A tryptophan sits on a helix of the FAD assembly factor SdhE from Alcanivoracaceae, with arginines on either side and an acidic patch nearby. This site is the target for a nanobody.

Target sequence: MSLADLKRRYRWQCRRGASEVEVVLYGYLDHHFEQDSEANRALFPKLLECADVDMLEWFTARSEPQDLELRAYVRHILGLVSTPS

Starting nanobody: QVQLVESGGGLVQAGGSLRLSCAASERTISDYNMGWFRQAPGKEREFVAAIDVNGGYIDYADSVKGRFTISRDNNKNTISLQMNSLKPEDTAVYYCAALLDLGYYSGLPNEIHWGQGTQVTVSS

Backbone model:
């Protein structure tokens, strides 16, 4: 599967009807995912399986994932999407 | 829990056409983003096409763009994949897929619901 096809699958999975979550997910997927490490790209499907209410809390800094690997990944994503150049 | 059953697969000559159908039950597809995926032997399941809850967003894999058309019919609770100009590399099991899109925040994990698949074989 090409990276472009993989991004299309993930973009389909980002369509949740929850706009605050979608903005962060699309921002990362469309602008940062391809340049990210293979290890980080492998975490994206795990993030996509999480509940919307959890991701909303994480993306608005009300809480963080309990899983340490996912926590580091969420912090990484937020650093990327919150810092325009 | 949405249940998905694909049909319309078969053997076809290169350059031919097939129309796949996916019948949904137990839930209406009106709340679901729908898609088609395929898996050739020894390969990972790959994206083919997607259509959102409203039909306003449609996307295709580069390898099928211009040849395949996804559509949805919420009244019949079905989605379809029209496959034209088929090539031997299109040979695969084709899966219908559904992903819940409620338009609001859900406390549930967001899992893909898969059909059982239908075989498409394109001979040269």
């Amino acid at each position: 599967m090409s990276l472009a096809d993989l991004k299309r699958r993930y973009r389909w999975q980002c369509r949740r009807g929850a706009s605050e979550v979608e903005v962060v997910l699309y921002g990362y997927l469309d602008h940062h995912f391809e340049q990210d490490s293979e290890a980080n790209r492998a975490l994206f499907p795990k993030l996509l399986e999480c509940a919307d209410v959890d991701m909303l809390e994480w993306f608005t800094a009300r809480s963080e994932p309990q899983d340490l690997e996912l926590r580091a990944y969420v912090r990484h994503i937020l650093g990327l999407v919150s810092t325009p150049s | 829990q949405v249940q998905l059953v694909e049909s319309g697969g078969g053997l076809v000559q290169a350059g031919g056409s097939l129309r796949l159908s996916c019948a949904a039950s137990e839930r209406t597809i009106s709340d679901y983003n729908m898609g088609w995926f395929r898996q050739a032997p020894g390969k990972e399941r790959e994206f083919v096409a997607a259509i959102d809850v409203n039909g306003g967003y449609i996307d295709y894999a580069d390898s099928v763009k211009g040849r395949f058309t996804i559509s949805r019919d919420n009244n019949k609770n079905t989605i379809s994949l029209q496959m034209n100009s088929l090539k031997p590399e299109d040979t695969a099991v084709y899966y219908c897929a559904a992903l819940l899109d409620l338009g609001y925040y859900s406390g549930l994990p967001n899992e893909i619901h898969w059909g059982q698949g239908t075989q498409v074989t394109v001979s040269s």

The tryptophan is the target's W12. Numbering runs sequentially along each chain, not by an antibody scheme, and mutated positions always belong to the nanobody. Each variant is compared with its parent, the best design so far. Every complex here is a model and every outcome a prediction, with nothing measured.

## Variant 1: Positions 57, 101 and 112

The mutations are Y to E at position 57, D to P at 101 and I to A at 112. In the parent, these residues lie against the target's R15, R16 and W12/Q13 respectively, and D101 hydrogen-bonds to the backbone of target G17. The variant ranks far lower, with no reliable pose. Disturbing several separate contacts at once may be too much.

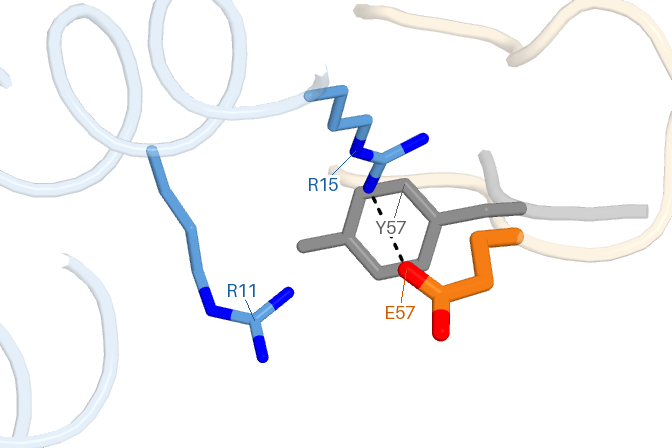
Y to E at position 57 near target R11 and R15, with the old side chain gray, the new one orange and target residues blue. Dashes in these pictures mark polar contacts in a single prediction; the discussion ignores those that don't recur across predictions.

## Variant 2: Three sites in CDR3

Here L becomes F at position 99, Y becomes R at 105 and I becomes P at 112. L99 and I112 touch the target's W12 and Q13, while Y105 rests on its A18, E20, V21, D52 and L56 and hydrogen-bonds to E20. A large predicted loss follows, and the docking is uncertain. Arginine may be a poor substitute for a ring on that partly nonpolar surface.

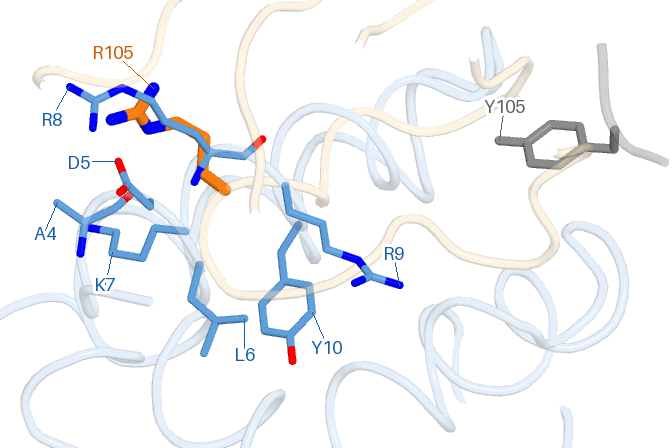
Y to R at position 105, overlaid on the parent's pose, with target residues A4 through Y10.

## Variant 3: Neighbors at 98 and 99

A to I at position 98 and L to V at 99 change residues that, respectively, graze the target's W12 and press against W12 and Q13. The modelled interaction gets much weaker, with no convincing arrangement. Both replacements branch close to the backbone, which may distort the base of CDR3.

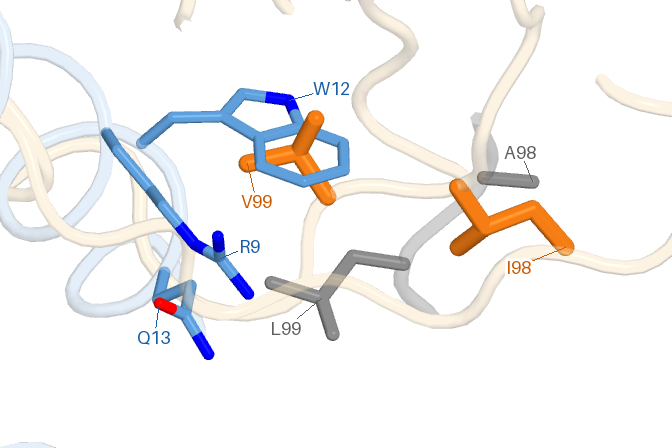
A to I at 98 and L to V at 99, on the parent's pose, with target R9, W12 and Q13.

## Variant 4: Smaller side chains

Y to V at position 105 removes the ring beside the target's E20 and V21, and I to A at 112 trims a contact with its W12 and Q13. This is predicted to impair binding severely, and no dependable pose emerges. Lost packing at either site could be responsible.

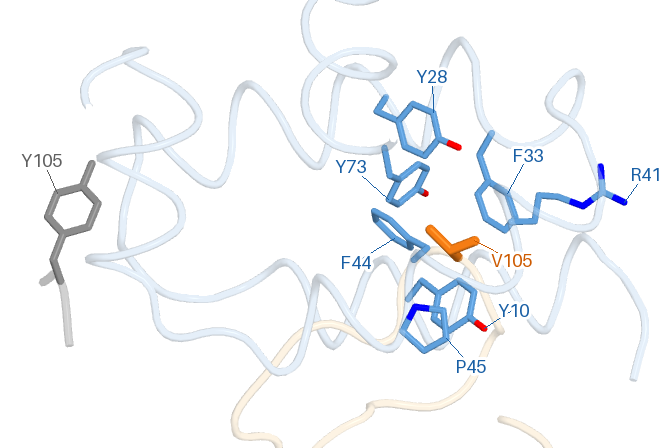
Y to V at position 105, superposed on the parent's pose, with target residues including Y28, F33 and F44.

## Variant 5: A mutation in each CDR

The changes are M to I at position 34, A to F at 50 and G to R at 103. M34 hydrogen-bonds through its backbone to target W12, A50 sits against that ring, and G103 skims target R16 and G17. The design ranks much lower and cannot be placed confidently. Phenylalanine may crowd W12, or the new arginine may repel R16.

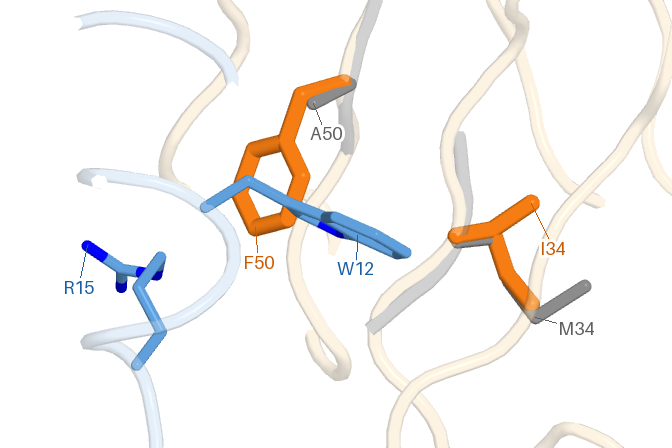
M to I at 34 and A to F at 50, on the parent's pose, with target W12 and R15.

## Variant 6: Along the arginine loop

This variant takes Y to E at position 57, D to H at 101 and G to L at 103, all facing the target's R15 to G17 stretch. The modelled interaction gets weaker. E57 forms salt bridges with target R11 and R15, but H101 only touches G17, and L103 finds no lasting partner. The nanobody's Y105 also loses its hydrogen bonds to target E20, suggesting that CDR3 has shifted.

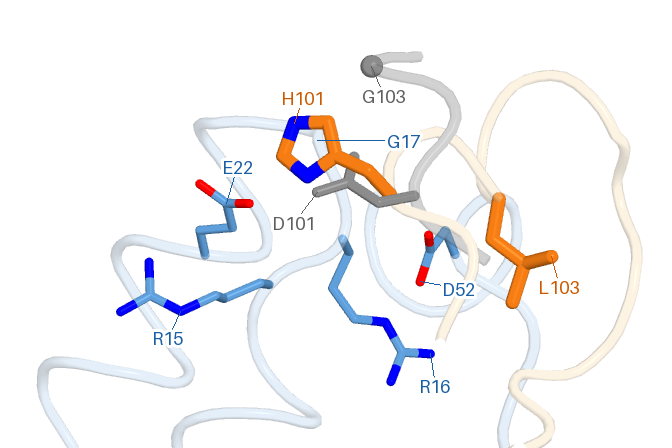
D to H at 101 and G to L at 103, with target R15, R16, G17, E22 and D52.

## Variant 7: Positions 35 and 97

G to Q at position 35 and A to I at 97 enlarge two small residues next to target W12, which the glycine brushes and the alanine leans on. The predicted loss is large, with no trustworthy complex. Together they may overfill the space around the ring.

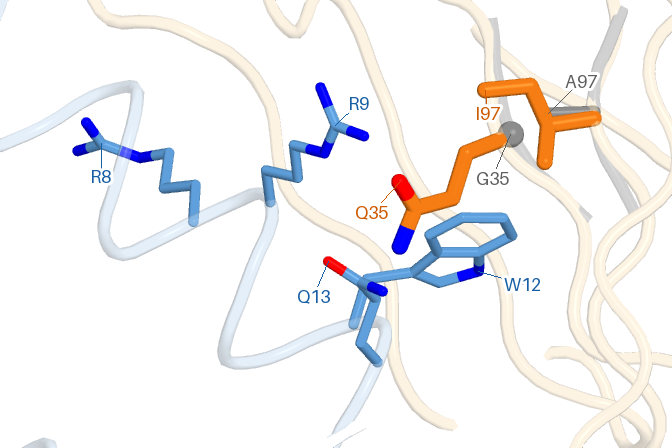
G to Q at 35 and A to I at 97, on the parent's pose, with target R8, R9, W12 and Q13.

## Variant 8: Positions 57 and 112

Y to H at position 57 alters a contact with target R15, and I to V at 112 shortens one with W12 and Q13. The variant ranks far below the parent and has no settled pose. Nothing in the contacts explains so large a drop from such modest changes.

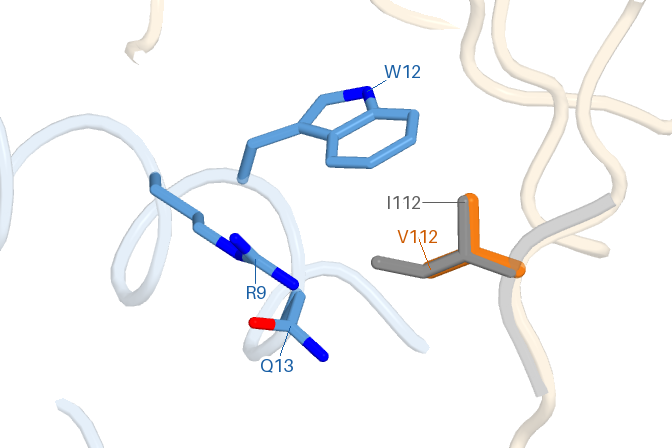
I to V at position 112, overlaid on the parent's pose, with target R9, W12 and Q13.

## Variant 9: A charge reversal and a proline

D to K at position 52 replaces a salt-bridge partner of target R15, while I to P at 112 replaces a neighbor of W12 and Q13. Predicted binding is badly impaired, leaving the pose in doubt. Lysine could repel R15, though every variant that alters I112 has fared similarly.

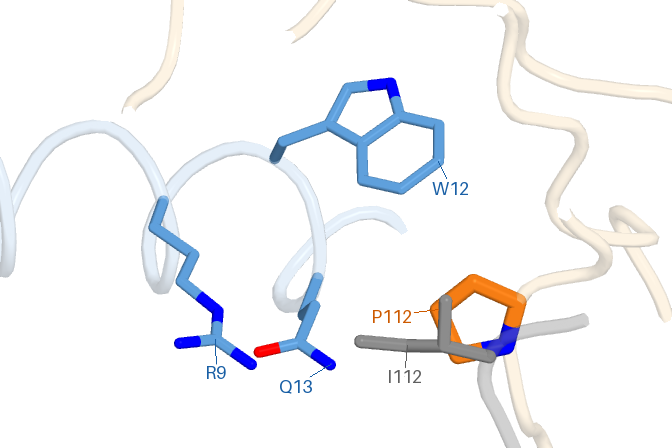
I to P at position 112, with target R9, W12 and Q13.

## Variant 10: Two acidic residues in CDR3

The mutations are D to H at position 101 and E to K at 111. D101 meets the target's R16 and G17, whereas E111 has no regular partner. This pair is predicted to improve binding. H101 keeps the R16 contact and the hydrogen bond to G17's backbone, and K111 reaches target E49. A positive charge plausibly suits that acidic neighbor, although neither change is tested alone. The variant becomes the parent.

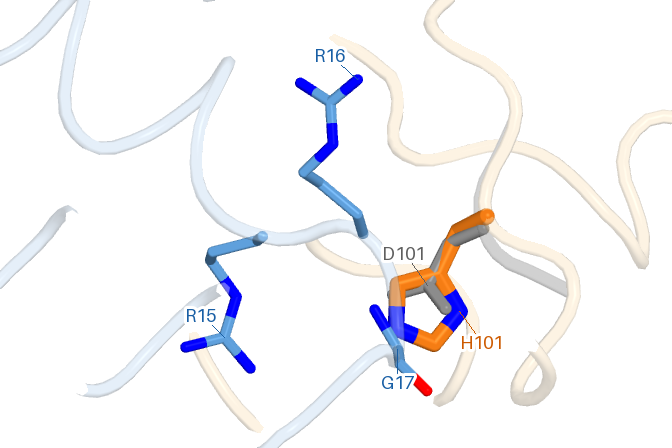
D to H at position 101, with target R15, R16 and G17.

## Variant 11: Both sides of an arginine

D to G at position 52 and Y to N at 57 change a salt bridge and a packing contact with target R15. The ranking is essentially unchanged. G52 makes no contact, but N57 still touches R15 and the nanobody's H101 now joins it, perhaps compensating. The salt bridge looks dispensable here, and the parent stays.

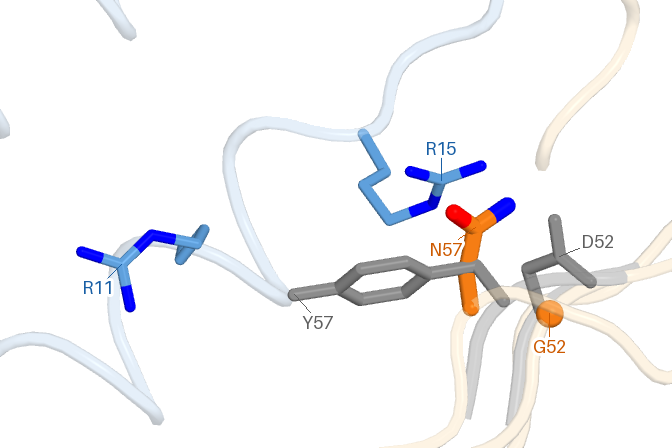
D to G at 52 and Y to N at 57, with target R11 and R15.

## Variant 12: Positions 106 and 108

S becomes N at position 106, whose backbone hydrogen-bonds to those of target D52 and V53, and L becomes Y at 108, which grazes target A51. The modelled interaction holds about level, so neither mutation is kept. N106 preserves the backbone pairing and adds a hydrogen bond to target D52, while Y108 remains peripheral. The pairing probably matters more than these side chains.

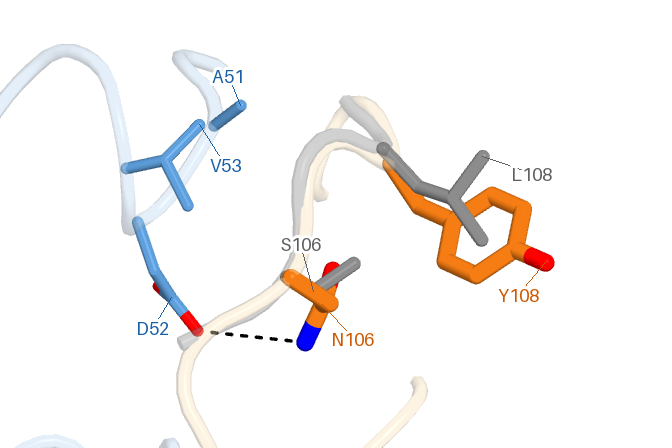
S to N at 106 and L to Y at 108, with target A51, D52 and V53.

## Variant 13: Beside the tryptophan

G to D at position 35 affects a slight contact with target W12, and L to V at 99 a fuller one with W12 and Q13. The result is a steep predicted loss without a credible pose. Burying a charge against the ring is likely costly, and valine at 99 also featured in variant 3.

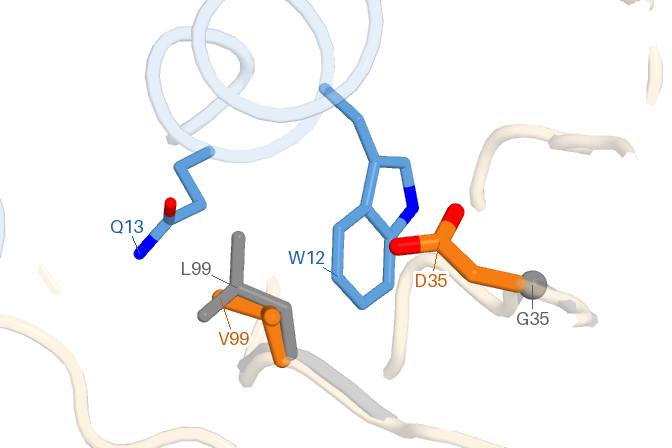
G to D at 35 and L to V at 99, on the parent's pose, with target W12 and Q13.

## Variant 14: Moving a glycine

Y to E at position 57, beside target R15, accompanies G to L at 103, near R16 and G17, and S to G at 106, paired with target D52 and V53. The design ranks lower. E57 makes a salt bridge to R15, but L103 only skims the target and G106 loses the pairing. The nanobody's Y105 again gives up its hydrogen bonds to E20, as in variant 6, hinting that leucine at 103 displaces the loop.

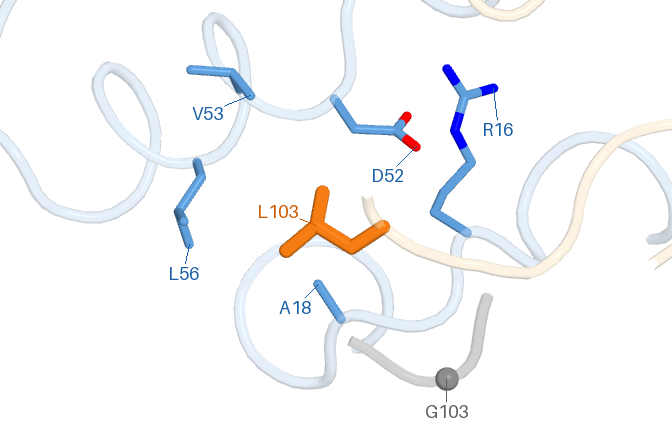
G to L at position 103, with the parent laid onto the new pose and target R16, A18, D52, V53 and L56.

## Variant 15: Positions 104, 108 and 110

These are Y to R at position 104, L to Y at 108 and N to A at 110. Y104 brushes the target's G17 and D52, L108 brushes A51, and N110 touches R16 while bonding to E49's backbone. The modelled interaction gets stronger.

R104 makes a backbone hydrogen bond with target G17, A110 keeps its backbone bond and rests on E49, and Y108 stays marginal. The nanobody's S106 gains a hydrogen bond to target D52, though K111 slips off E49. A better-seated loop is a plausible explanation, and all three mutations carry forward.

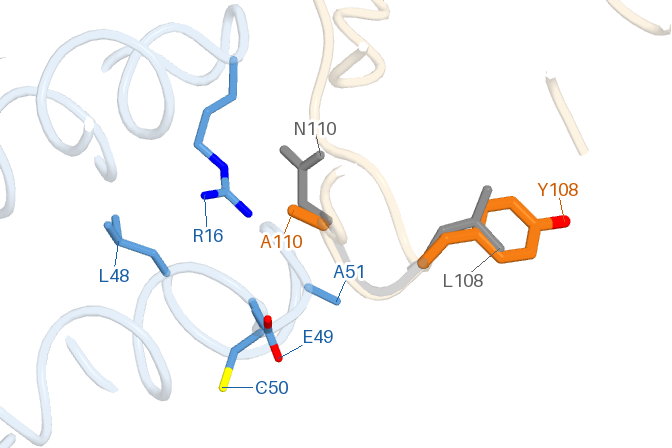
L to Y at 108 and N to A at 110, with target R16, L48, E49, C50 and A51.

## Variant 16: Two glycines

G to I at position 35 and G to K at 107 add side chains where the parent only grazes the target, at W12 and at A51 and V53 respectively. The outcome is a predicted gain, making this the new parent.

I35 packs against W12, while K107 remains at the fringe. The nanobody's F47 also meets W12 as M34 and F37 let go, and its E44 replaces E46 at target M1. Isoleucine may fill a nonpolar gap beside the ring, but its effect cannot be separated from the lysine's.

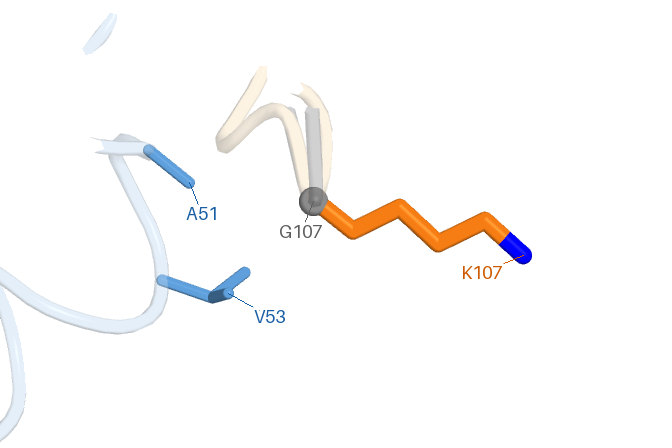
G to K at position 107, with target A51 and V53.

## Variant 17: Larger residues in CDR2

A to W at position 50 and D to E at 52 enlarge residues touching target W12, with the aspartate also forming a salt bridge to R15. This ranks far lower and yields no believable pose. As with phenylalanine in variant 5, a big ring at 50 may occupy the space W12 needs.

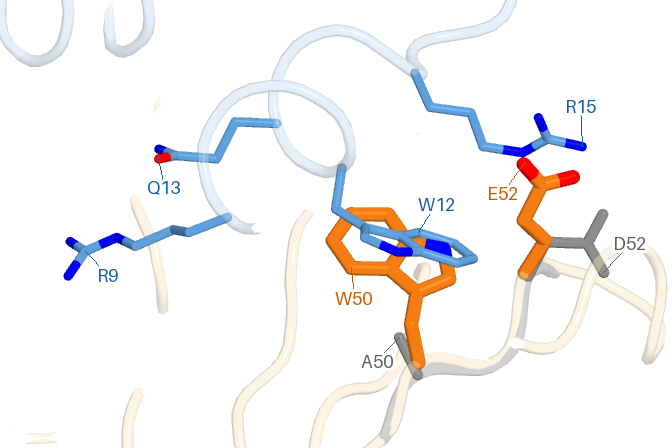
A to W at 50 and D to E at 52, on the parent's pose, with target R9, W12, Q13 and R15.

## Variant 18: Facing the acidic patch

The mutations are S to G at position 106, Y to E at 108 and A to K at 110, which sit by the target's D52/V53, A51 and E49 respectively. The modelled interaction becomes much weaker.

The backbone bonds at 106 and 110 survive, and E108 scarcely reaches A51. K110 forms a salt bridge with target D52 but also crowds the like-charged R16. The nanobody's Y105 loses target A18, V21 and its bond to E20's backbone, which may outweigh the new bridge.

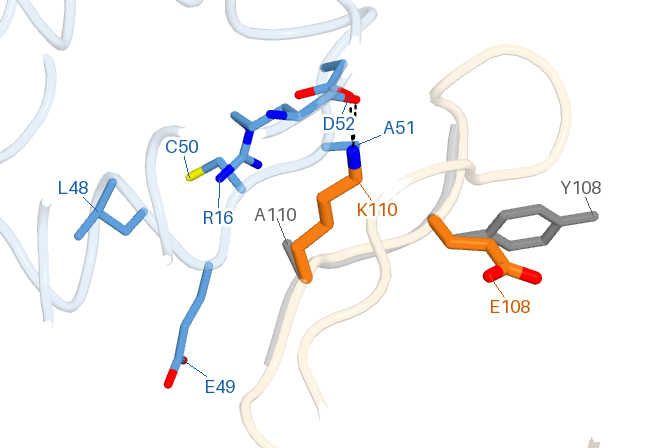
Y to E at 108 and A to K at 110, with target R16 and L48 through D52.

## Variant 19: Positions 35 and 99

I to W at position 35 and L to R at 99 replace aliphatic residues lying against target W12, with L99 also touching Q13. Binding is predicted to suffer greatly, and the placement is unreliable. Excess bulk, or a positive charge among the target's arginines, could account for it.

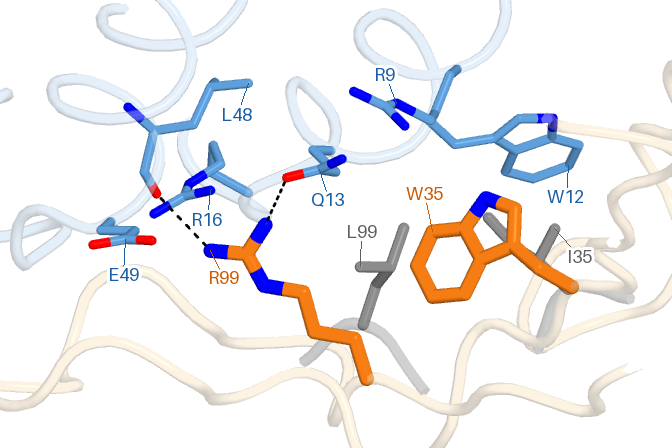
I to W at 35 and L to R at 99, with target R9, W12, Q13, R16, L48 and E49.

## What this target wants

The best design is variant 16, which ranks far above the start and has a moderately confident modelled interface. It carries I35, H101, R104, K107, Y108, A110 and K111.

Final nanobody: QVQLVESGGGLVQAGGSLRLSCAASERTISDYNMIWFRQAPGKEREFVAAIDVNGGYIDYADSVKGRFTISRDNNKNTISLQMNSLKPEDTAVYYCAALLHLGRYSKYPAKIHWGQGTQVTVSS

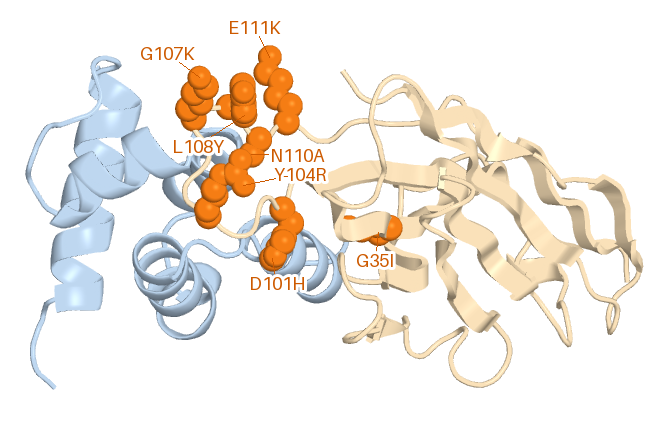
The final complex, with the target pale blue, the nanobody pale orange and mutated side chains as orange spheres.

The predictions favor a snug, largely nonpolar cradle for the target's W12 and Q13: isoleucine at 35, alanine at 50, leucine at 99 and isoleucine at 112, supported by framework F47. Large rings, buried charges and trimmed side chains here all appear in designs that rank far lower.

Along CDR3, they favor histidine at 101 against target R15 and R16, glycine at 103, and tyrosine at 105 spread over A18, E20, V21 and L56. Backbone hydrogen bonds from 104, 106 and 110 tie the loop to the target's G17, D52/V53 and E49, with a small residue at 110 and lysine at 111 beside E49. The nanobody's D59 pairs with target R8, though it is never varied.

The changes to avoid are those that crowd W12 or unseat Y105, even if they add a salt bridge. Because mutations always come in groups, these preferences for individual positions remain inferences.